# Fitting a nanobody to a DUF3859 domain

This site poses a mixed chemical problem: exposed aromatic rings lie among acidic and basic side chains, so a binder has to cover nonpolar surface while accommodating the charges beside it. The target is a DUF3859 domain-containing protein from an unclassified Parabacteroides.

Target sequence: MPKIAPVFSIKSYGLYTAWDRGSKDLPKIIKHTLDIPAELGVEFGFILSVKKGKGEILEYCIDHPPFCDEDGKVMPPFVGTYFVNSNDFEFFLGDTIWEPADDKRGTWTLVVSYKGKEVARKCFNIF

Starting nanobody: EVQLVESGGGLVQAGDSLRLSCTASGRTLSNYIMAWFRQAPGKEREFVSVIRVASRDKDYADSVRGRFSISADSAKNTVYLQMNSLKPEDTAVYYCAVSEVPYGGGPRSEDFYDHWGQGTQVTVSS

Co-folded model of the target and the binder:
Amino acid sequence: MPKIAPVFSIKSYGLYTAWDRGSKDLPKIIKHTLDIPAELGVEFGFILSVKKGKGEILEYCIDHPPFCDEDGKVMPPFVGTYFVNSNDFEFFLGDTIWEPADDKRGTWTLVVSYKGKEVARKCFNIF
Amino acid sequence: EVQLVESGGGLVQAGDSLRLSCTASGRTLSNYIMAWFRQAPGKEREFVSVIRVASRDKDYADSVRGRFSISADSAKNTVYLQMNSLKPEDTAVYYCAVSEVPYGGGPRSEDFYDHWGQGTQVTVSS
């Protein structure tokens, strides 16, 4: 039997409930949208469903507007990995708009890759 | 392995200020998210404040917004919580926590954090 490849799908995207104070669950979708208000506490991103991927590693990249660190240098994209721990796996990739909100305006590109190949992408406009 | 040590707790009167410190050892904090939580007697541990250390993005629980201020000194591997206008309701053990995941989705949840300090007692008398 040929090896079954993982199956990726974006379950939801846009505005979510705040990943609330003490909750262990994924945030819940409020509105499907790519246009996100630059307001404090707004949670945005997407939930990715991964089937048949137990034991696999995913790479993520969150490219963001050129806001700066304490030294005035432009922050690099947020990058990292996820370990898929089940064959019916879901995770949220996104961010919460914290203080300050104004330098968060612009394009946010959220990408998930598997073995160097892009498997999910959403571009949000924080306005 | 990251080790976190809180300090600066104590007994004060309502209206006073205190500054808590959380110093990390074992790793540089520059790409980390760090938070303060607190636990009053008989209550669940609750979120107080969070900072993305490098960018200084920050958030506060509504109960402390405007009174508490979080900051970081990456050169000293230390995060601070400045607590002004203290109330008896602020009495708790204050814990610092760190996440090695740099994105912000869910930073108010305890499960977001990989490492915790031992806690420091803050007592505010009326």

All structures and outcomes here come from computation, and none from experiment. Residues are numbered sequentially along each chain, without an antibody scheme. Every mutation is in the binder, and each design is made from and compared with the reference, the best design so far.

## 1. R52→Y and K58→Y

With R52→Y and K58→Y in CDR2, the modelled interaction gets weaker. In the reference, R52 lies against target F78 and W98 and forms a salt bridge with target D95, while K58 shares a backbone hydrogen bond with target E99. Tyrosine cannot replace that salt bridge, but the variant has no reliable placement, and neither mutation can be singled out.

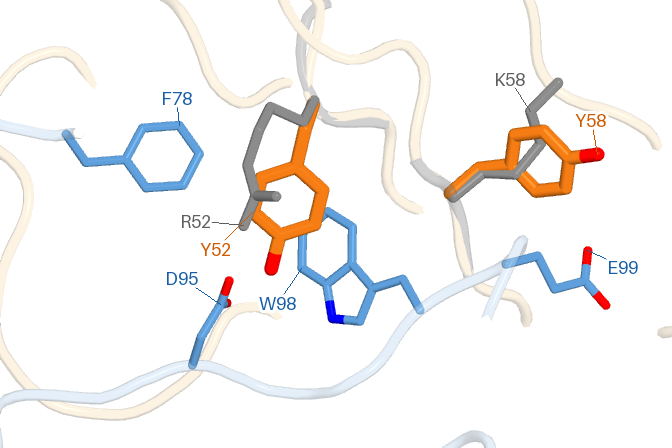
R52→Y and K58→Y laid onto the reference pose, with old side chains gray, new ones orange, and target F78, D95, W98 and E99 blue. Throughout, dashed lines are the polar contacts of just the one model drawn; only those that persist from model to model count as bonds in the text.

## 2. I33→K and G106→S

I33→K in CDR1 and G106→S in CDR3 together decrease predicted affinity. Binder I33 rests on target W98, whereas G106 only grazes target W19 and E43. The variant settles into no clear binding mode. Replacing a hydrophobic contact with a charge may be costly, as may losing glycine's flexibility.

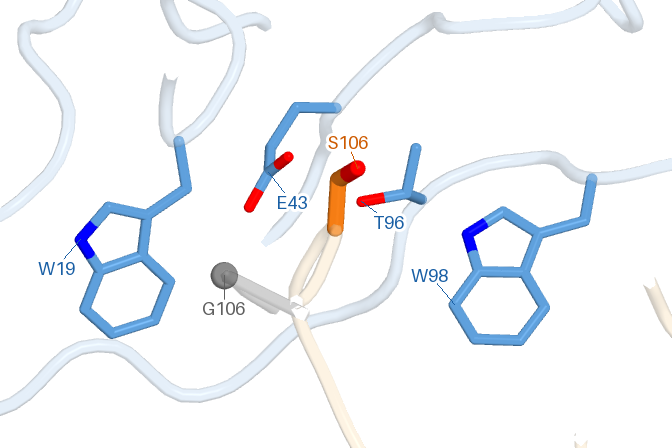
G106→S laid onto the reference pose, near target W19, E43, T96 and W98.

## 3. P107→A

P107→A in CDR3 makes the modelled interaction much stronger. Alanine touches target W98, just as proline does. Elsewhere, binder D57 settles against target K104 and is no longer close to the like-charged target D103. Removing the proline ring may let the binder seat more comfortably, though the contacts hardly explain so large a gain. This design becomes the reference.

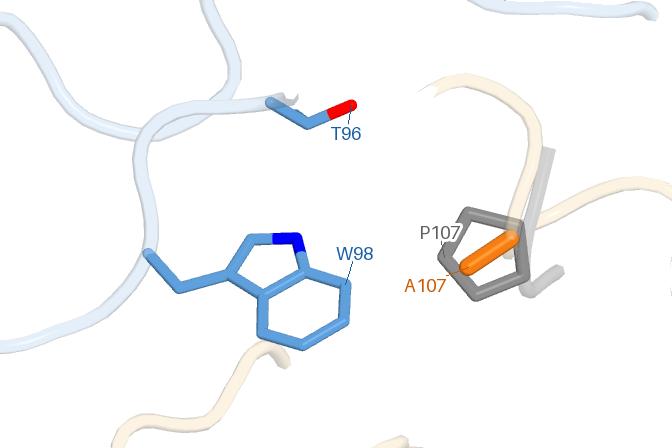
P107→A beside target T96 and W98.

## 4. D57→V

After D57→V in CDR2, the modelled interface deteriorates sharply. The aspartate contacts target W98 and K104, forming a salt bridge with the lysine. Valine instead meets target W19 and T96, with the binder in a different pose. This suggests that the charge pair helps set the nanobody's orientation.

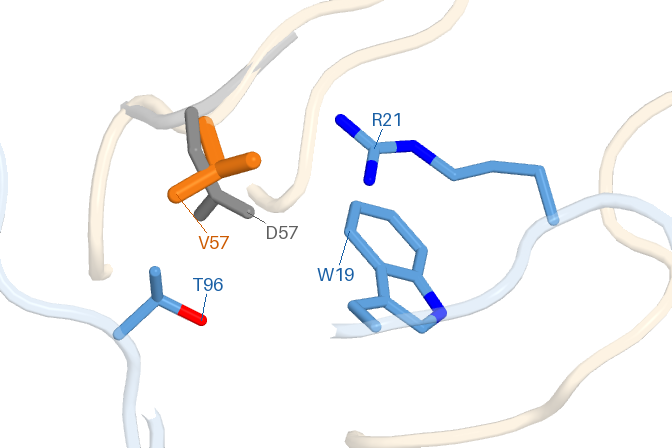
D57→V with the old binder laid onto the new pose, near target W19, R21 and T96.

## 5. R56→K and Y103→E

R56→K in CDR2 and Y103→E in CDR3 leave predicted affinity about the same. Lysine preserves the salt bridge to target E70. Glutamate retains contact with target Y60 and hydrogen-bonds to it, but gives up tyrosine's contacts with target I62 and L93 and its bond to target Y82. Binder G105 and S109 lose hydrogen bonds, while K58 gains contact with target E99. The changes may offset one another, and the reference stays.

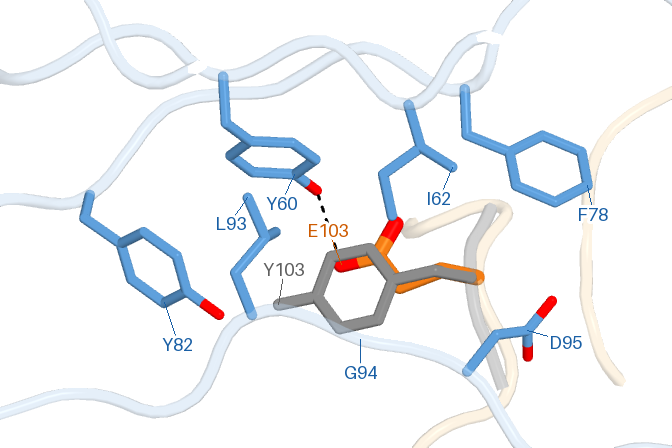
Y103→E among target Y60, I62, Y82 and L93.

## 6. K58→R

With K58→R in CDR2, the modelled interaction is essentially unchanged. The hydrogen bond to target E99 joins the two backbones and survives the side-chain swap. Arginine also leans against that glutamate, without evident benefit, so lysine is retained.

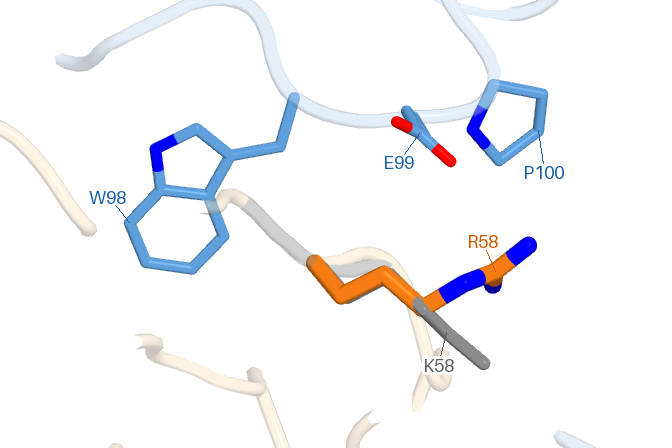
K58→R beside target W98, E99 and P100.

## 7. N31→M

N31→M in CDR1 has no appreciable effect on predicted affinity. Asparagine only brushes target M75, and methionine finds no lasting partner, although binder K58 gains contact with target E99. The position seems too peripheral for a hydrophobic side chain to help, and the mutation is not kept.

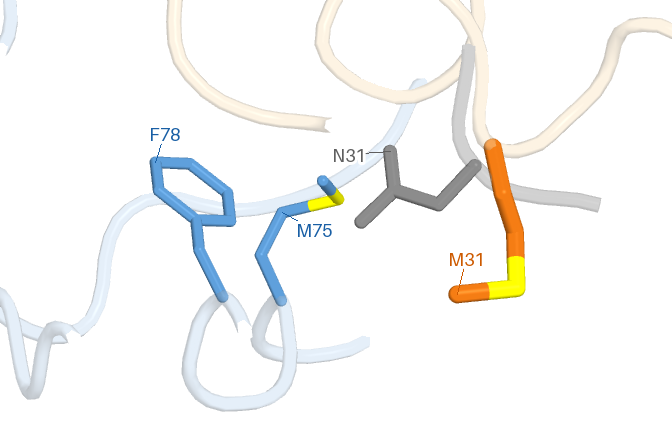
N31→M near target M75 and F78.

## 8. A107→Y

A107→Y in CDR3 makes the modelled interaction much weaker. Alanine fits against target W98, but with tyrosine the binder cannot be placed with confidence. Since alanine outperforms both proline and tyrosine, the likely explanation is limited room beside the tryptophan.

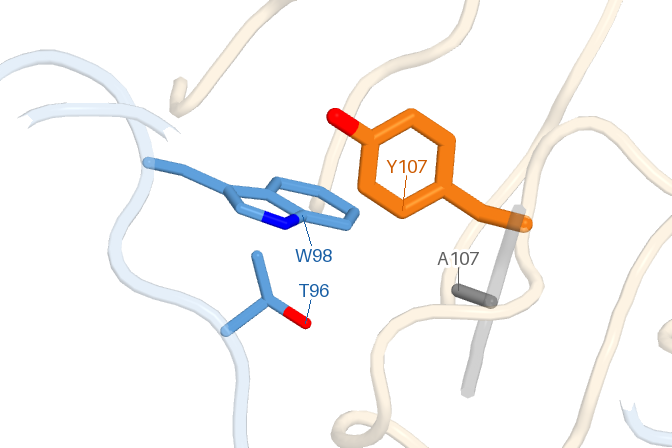
A107→Y beside target T96 and W98.

## 9. N31→F and D57→R

When N31→F in CDR1 accompanies D57→R in CDR2, predicted affinity decreases steeply, and no dependable pose emerges. Binder N31 has only a glancing contact with target M75 to lose. Arginine at 57, however, replaces the partner of target K104 with a like charge. That reversal is the likelier cause, though it is not isolated here.

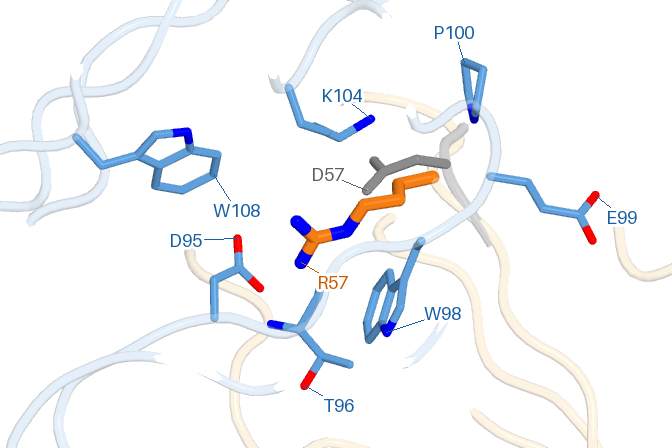
D57→R laid onto the reference pose, near target D95, W98, E99 and K104.

## 10. G104→L

The modelled interface deteriorates with G104→L in CDR3. Leucine keeps glycine's backbone hydrogen bond to target D95, loses the one to target T96, and presses against target D95 and W98. Binder I33 and R52 both lose contact with that tryptophan, and D57 comes near the acidic target D103. The added bulk appears to displace useful neighbours, and new contacts with target R21 do not compensate.

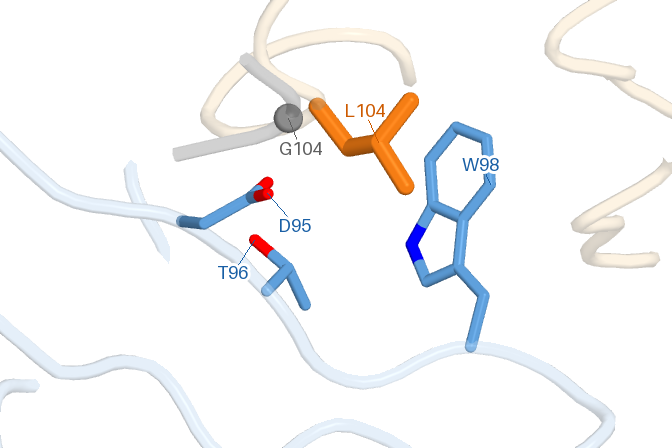
G104→L beside target D95, T96 and W98.

## 11. G105→A

G105→A in CDR3 increases predicted affinity. Glycine's backbone hydrogen bond with target G94 gives way to alanine's contacts with target F92 and D95. Binder G106 and S109 lose hydrogen bonds to target E43 and S23, respectively. A methyl group nestled against an aromatic ring plausibly outweighs these losses. The mutation joins P107→A in the reference.

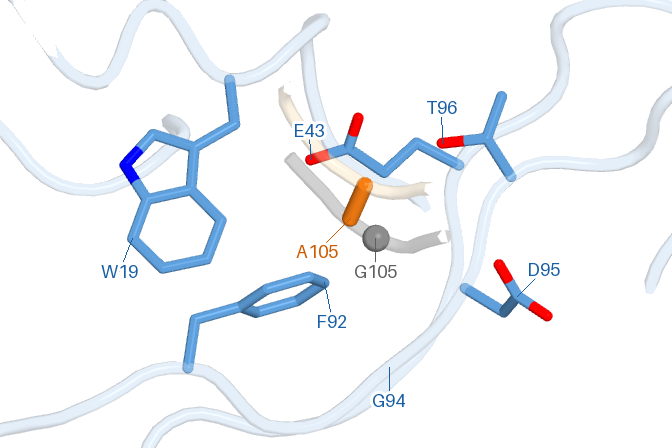
G105→A among target E43, F92, G94 and D95.

## 12. A54→P and Y103→N

With A54→P in CDR2 and Y103→N in CDR3, the modelled interface improves. Proline keeps the backbone bond with target E70 and the contact with target M75, adds target D69, and may stiffen the loop. Asparagine gives up the bond to target Y82 but stays against target Y60, touches target I62, and hydrogen-bonds to target Y60 and the backbone of target G94. Either mutation could drive the gain, and both enter the reference.

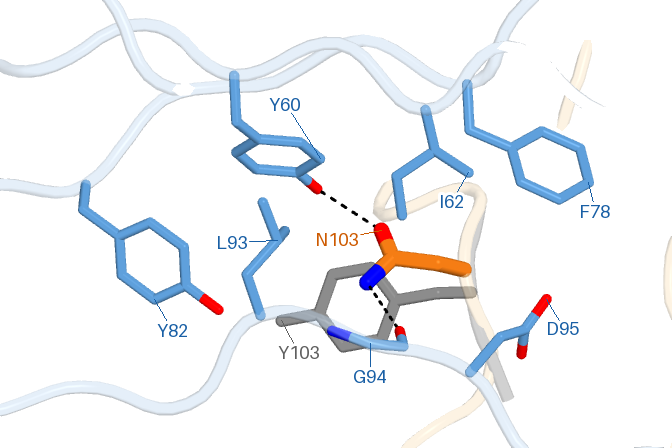
Y103→N among target Y60, I62, Y82 and G94.

## 13. R52→G

R52→G in CDR2 weakens the modelled interaction. The salt bridge to target D95 and the contact with target F78 disappear, leaving only a faint touch on target W98. Binder D57 also ends up near target D103. Arginine seems suited here because it can lie along aromatic rings while pairing with an acid.

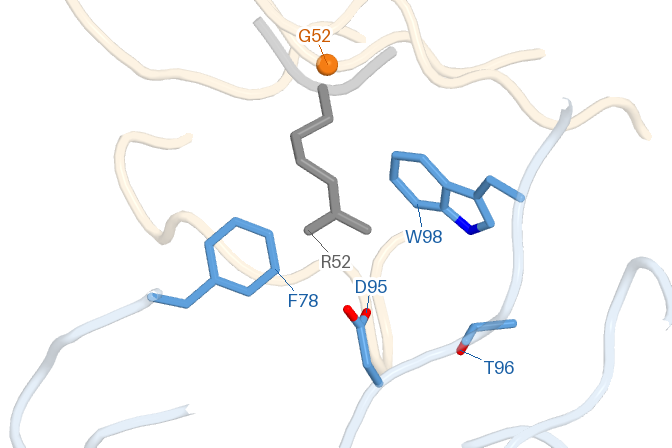
R52→G beside target F78, D95 and W98.

## 14. S55→F and D57→R

Combining S55→F and D57→R in CDR2 greatly decreases predicted affinity. In the reference, S55 sits against target F67 and M75, and D57 pairs with target K104. The variant's placement is too uncertain to read contacts from. The result echoes the charge reversal in design 9, although crowding by phenylalanine could also contribute.

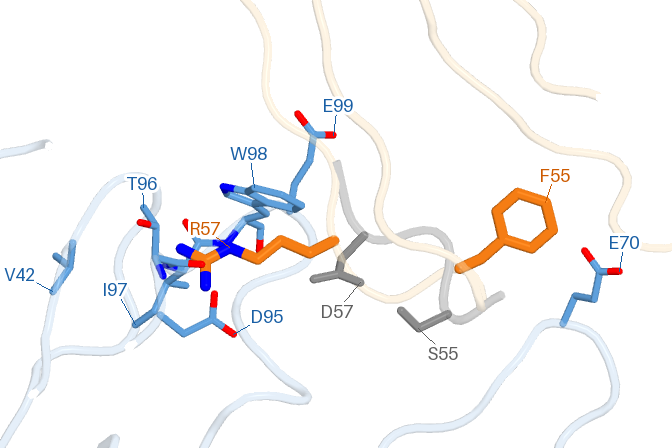
S55→F and D57→R laid onto the reference pose, near target E70, D95, W98 and E99.

## 15. P102→A and G104→D

P102→A and G104→D, both in CDR3, make the modelled interaction weaker. Alanine preserves proline's contact with target F78. Aspartate keeps the backbone bond to target D95 and reaches target T96 and W98, but places its negative charge close to target D95. Binder D57 likewise approaches target D103. Repulsion or crowding at binder position 104 is plausible, though losing the proline may matter too.

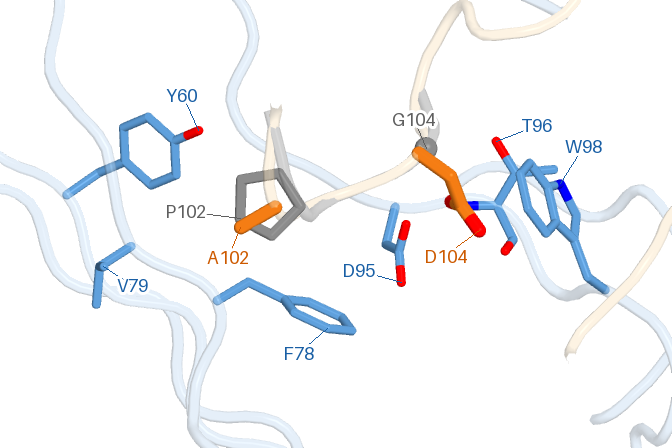
P102→A and G104→D near target F78, D95, T96 and W98.

## 16. S55→R and G106→F

With S55→R in CDR2 and G106→F in CDR3, the modelled interface deteriorates severely. Arginine stays against target F67, trades target M75 for F78, and forms a salt bridge with target D95. Phenylalanine rests on target W19, which glycine only skims. Meanwhile, binder R52, K58 and N103 lose their packing against target F78, E99 and Y60, respectively. The new contacts apparently come at the expense of established ones.

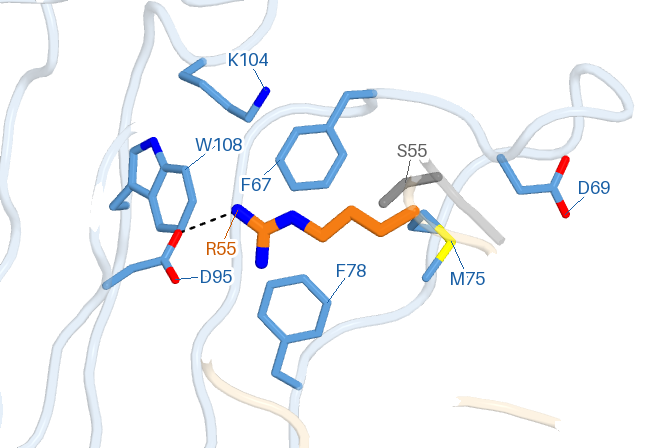
S55→R among target F67, M75, F78 and D95.

## 17. S55→R

S55→R alone makes the modelled interaction much weaker. Like serine, arginine touches target F67 and M75, but it brings a positive charge near target K104. Binder K58 and N103 again lose packing against target E99 and Y60. This mutation is thus enough for a large loss without G106→F. Because arginine also fares poorly when salt-bridged in design 16, its size may matter as well as its charge.

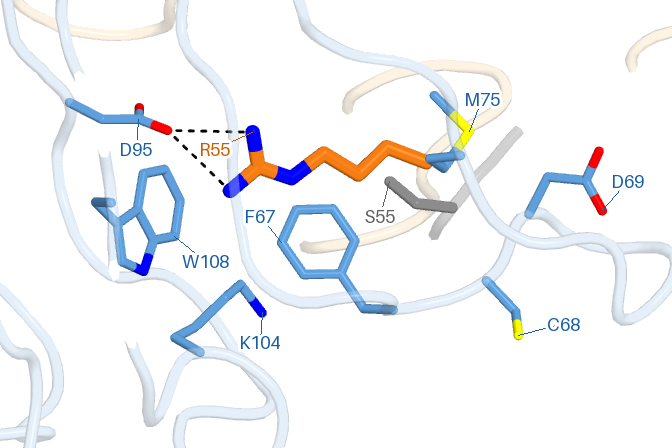
S55→R among target F67, M75, D95 and K104.

## The final design

Design 12 is the best overall. It carries A54→P, Y103→N, G105→A and P107→A, and its predicted affinity is far higher than that of the starting nanobody, with a confidently modelled interface.

Final sequence: EVQLVESGGGLVQAGDSLRLSCTASGRTLSNYIMAWFRQAPGKEREFVSVIRVPSRDKDYADSVRGRFSISADSAKNTVYLQMNSLKPEDTAVYYCAVSEVPNGAGARSEDFYDHWGQGTQVTVSS

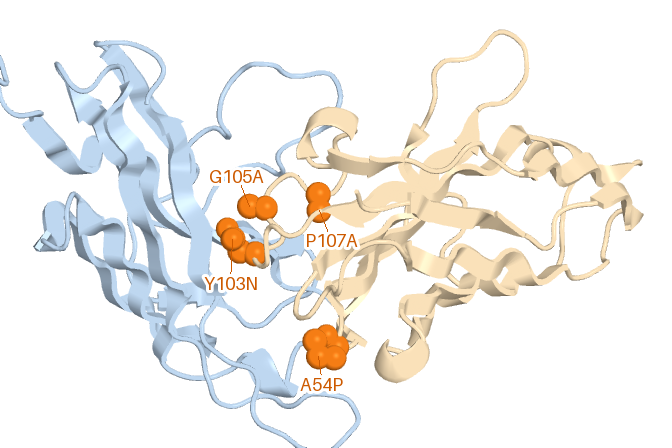
The final complex, with the target pale blue, the binder pale orange, and side chains that differ from the start as orange spheres.

## What this target wants

The predictions favor a binder that surrounds target W98, here with I33, V50, R52, D57, D59 and A107, and matches the nearby charges. Arginine at binder position 52 combines aromatic contact with a salt bridge to target D95, while aspartate at 57 pairs with target K104. Every design that replaces either has lower predicted affinity.

In CDR3, they favor small residues: glycine at 104, alanine at 105 against target F92, and alanine at 107 against target W98. Proline at 54 and asparagine at 103 are favored as a pair, contacting the target around M75 and Y60, respectively. The binder tolerates methionine at 31 and arginine at 58 without gaining from them.

The models argue against arginine in place of the small serine at binder position 55, bulk at 104 or 107, and loss of the negative charge at 57. On this surface, a larger side chain that gains contacts of its own can cost its neighbours theirs.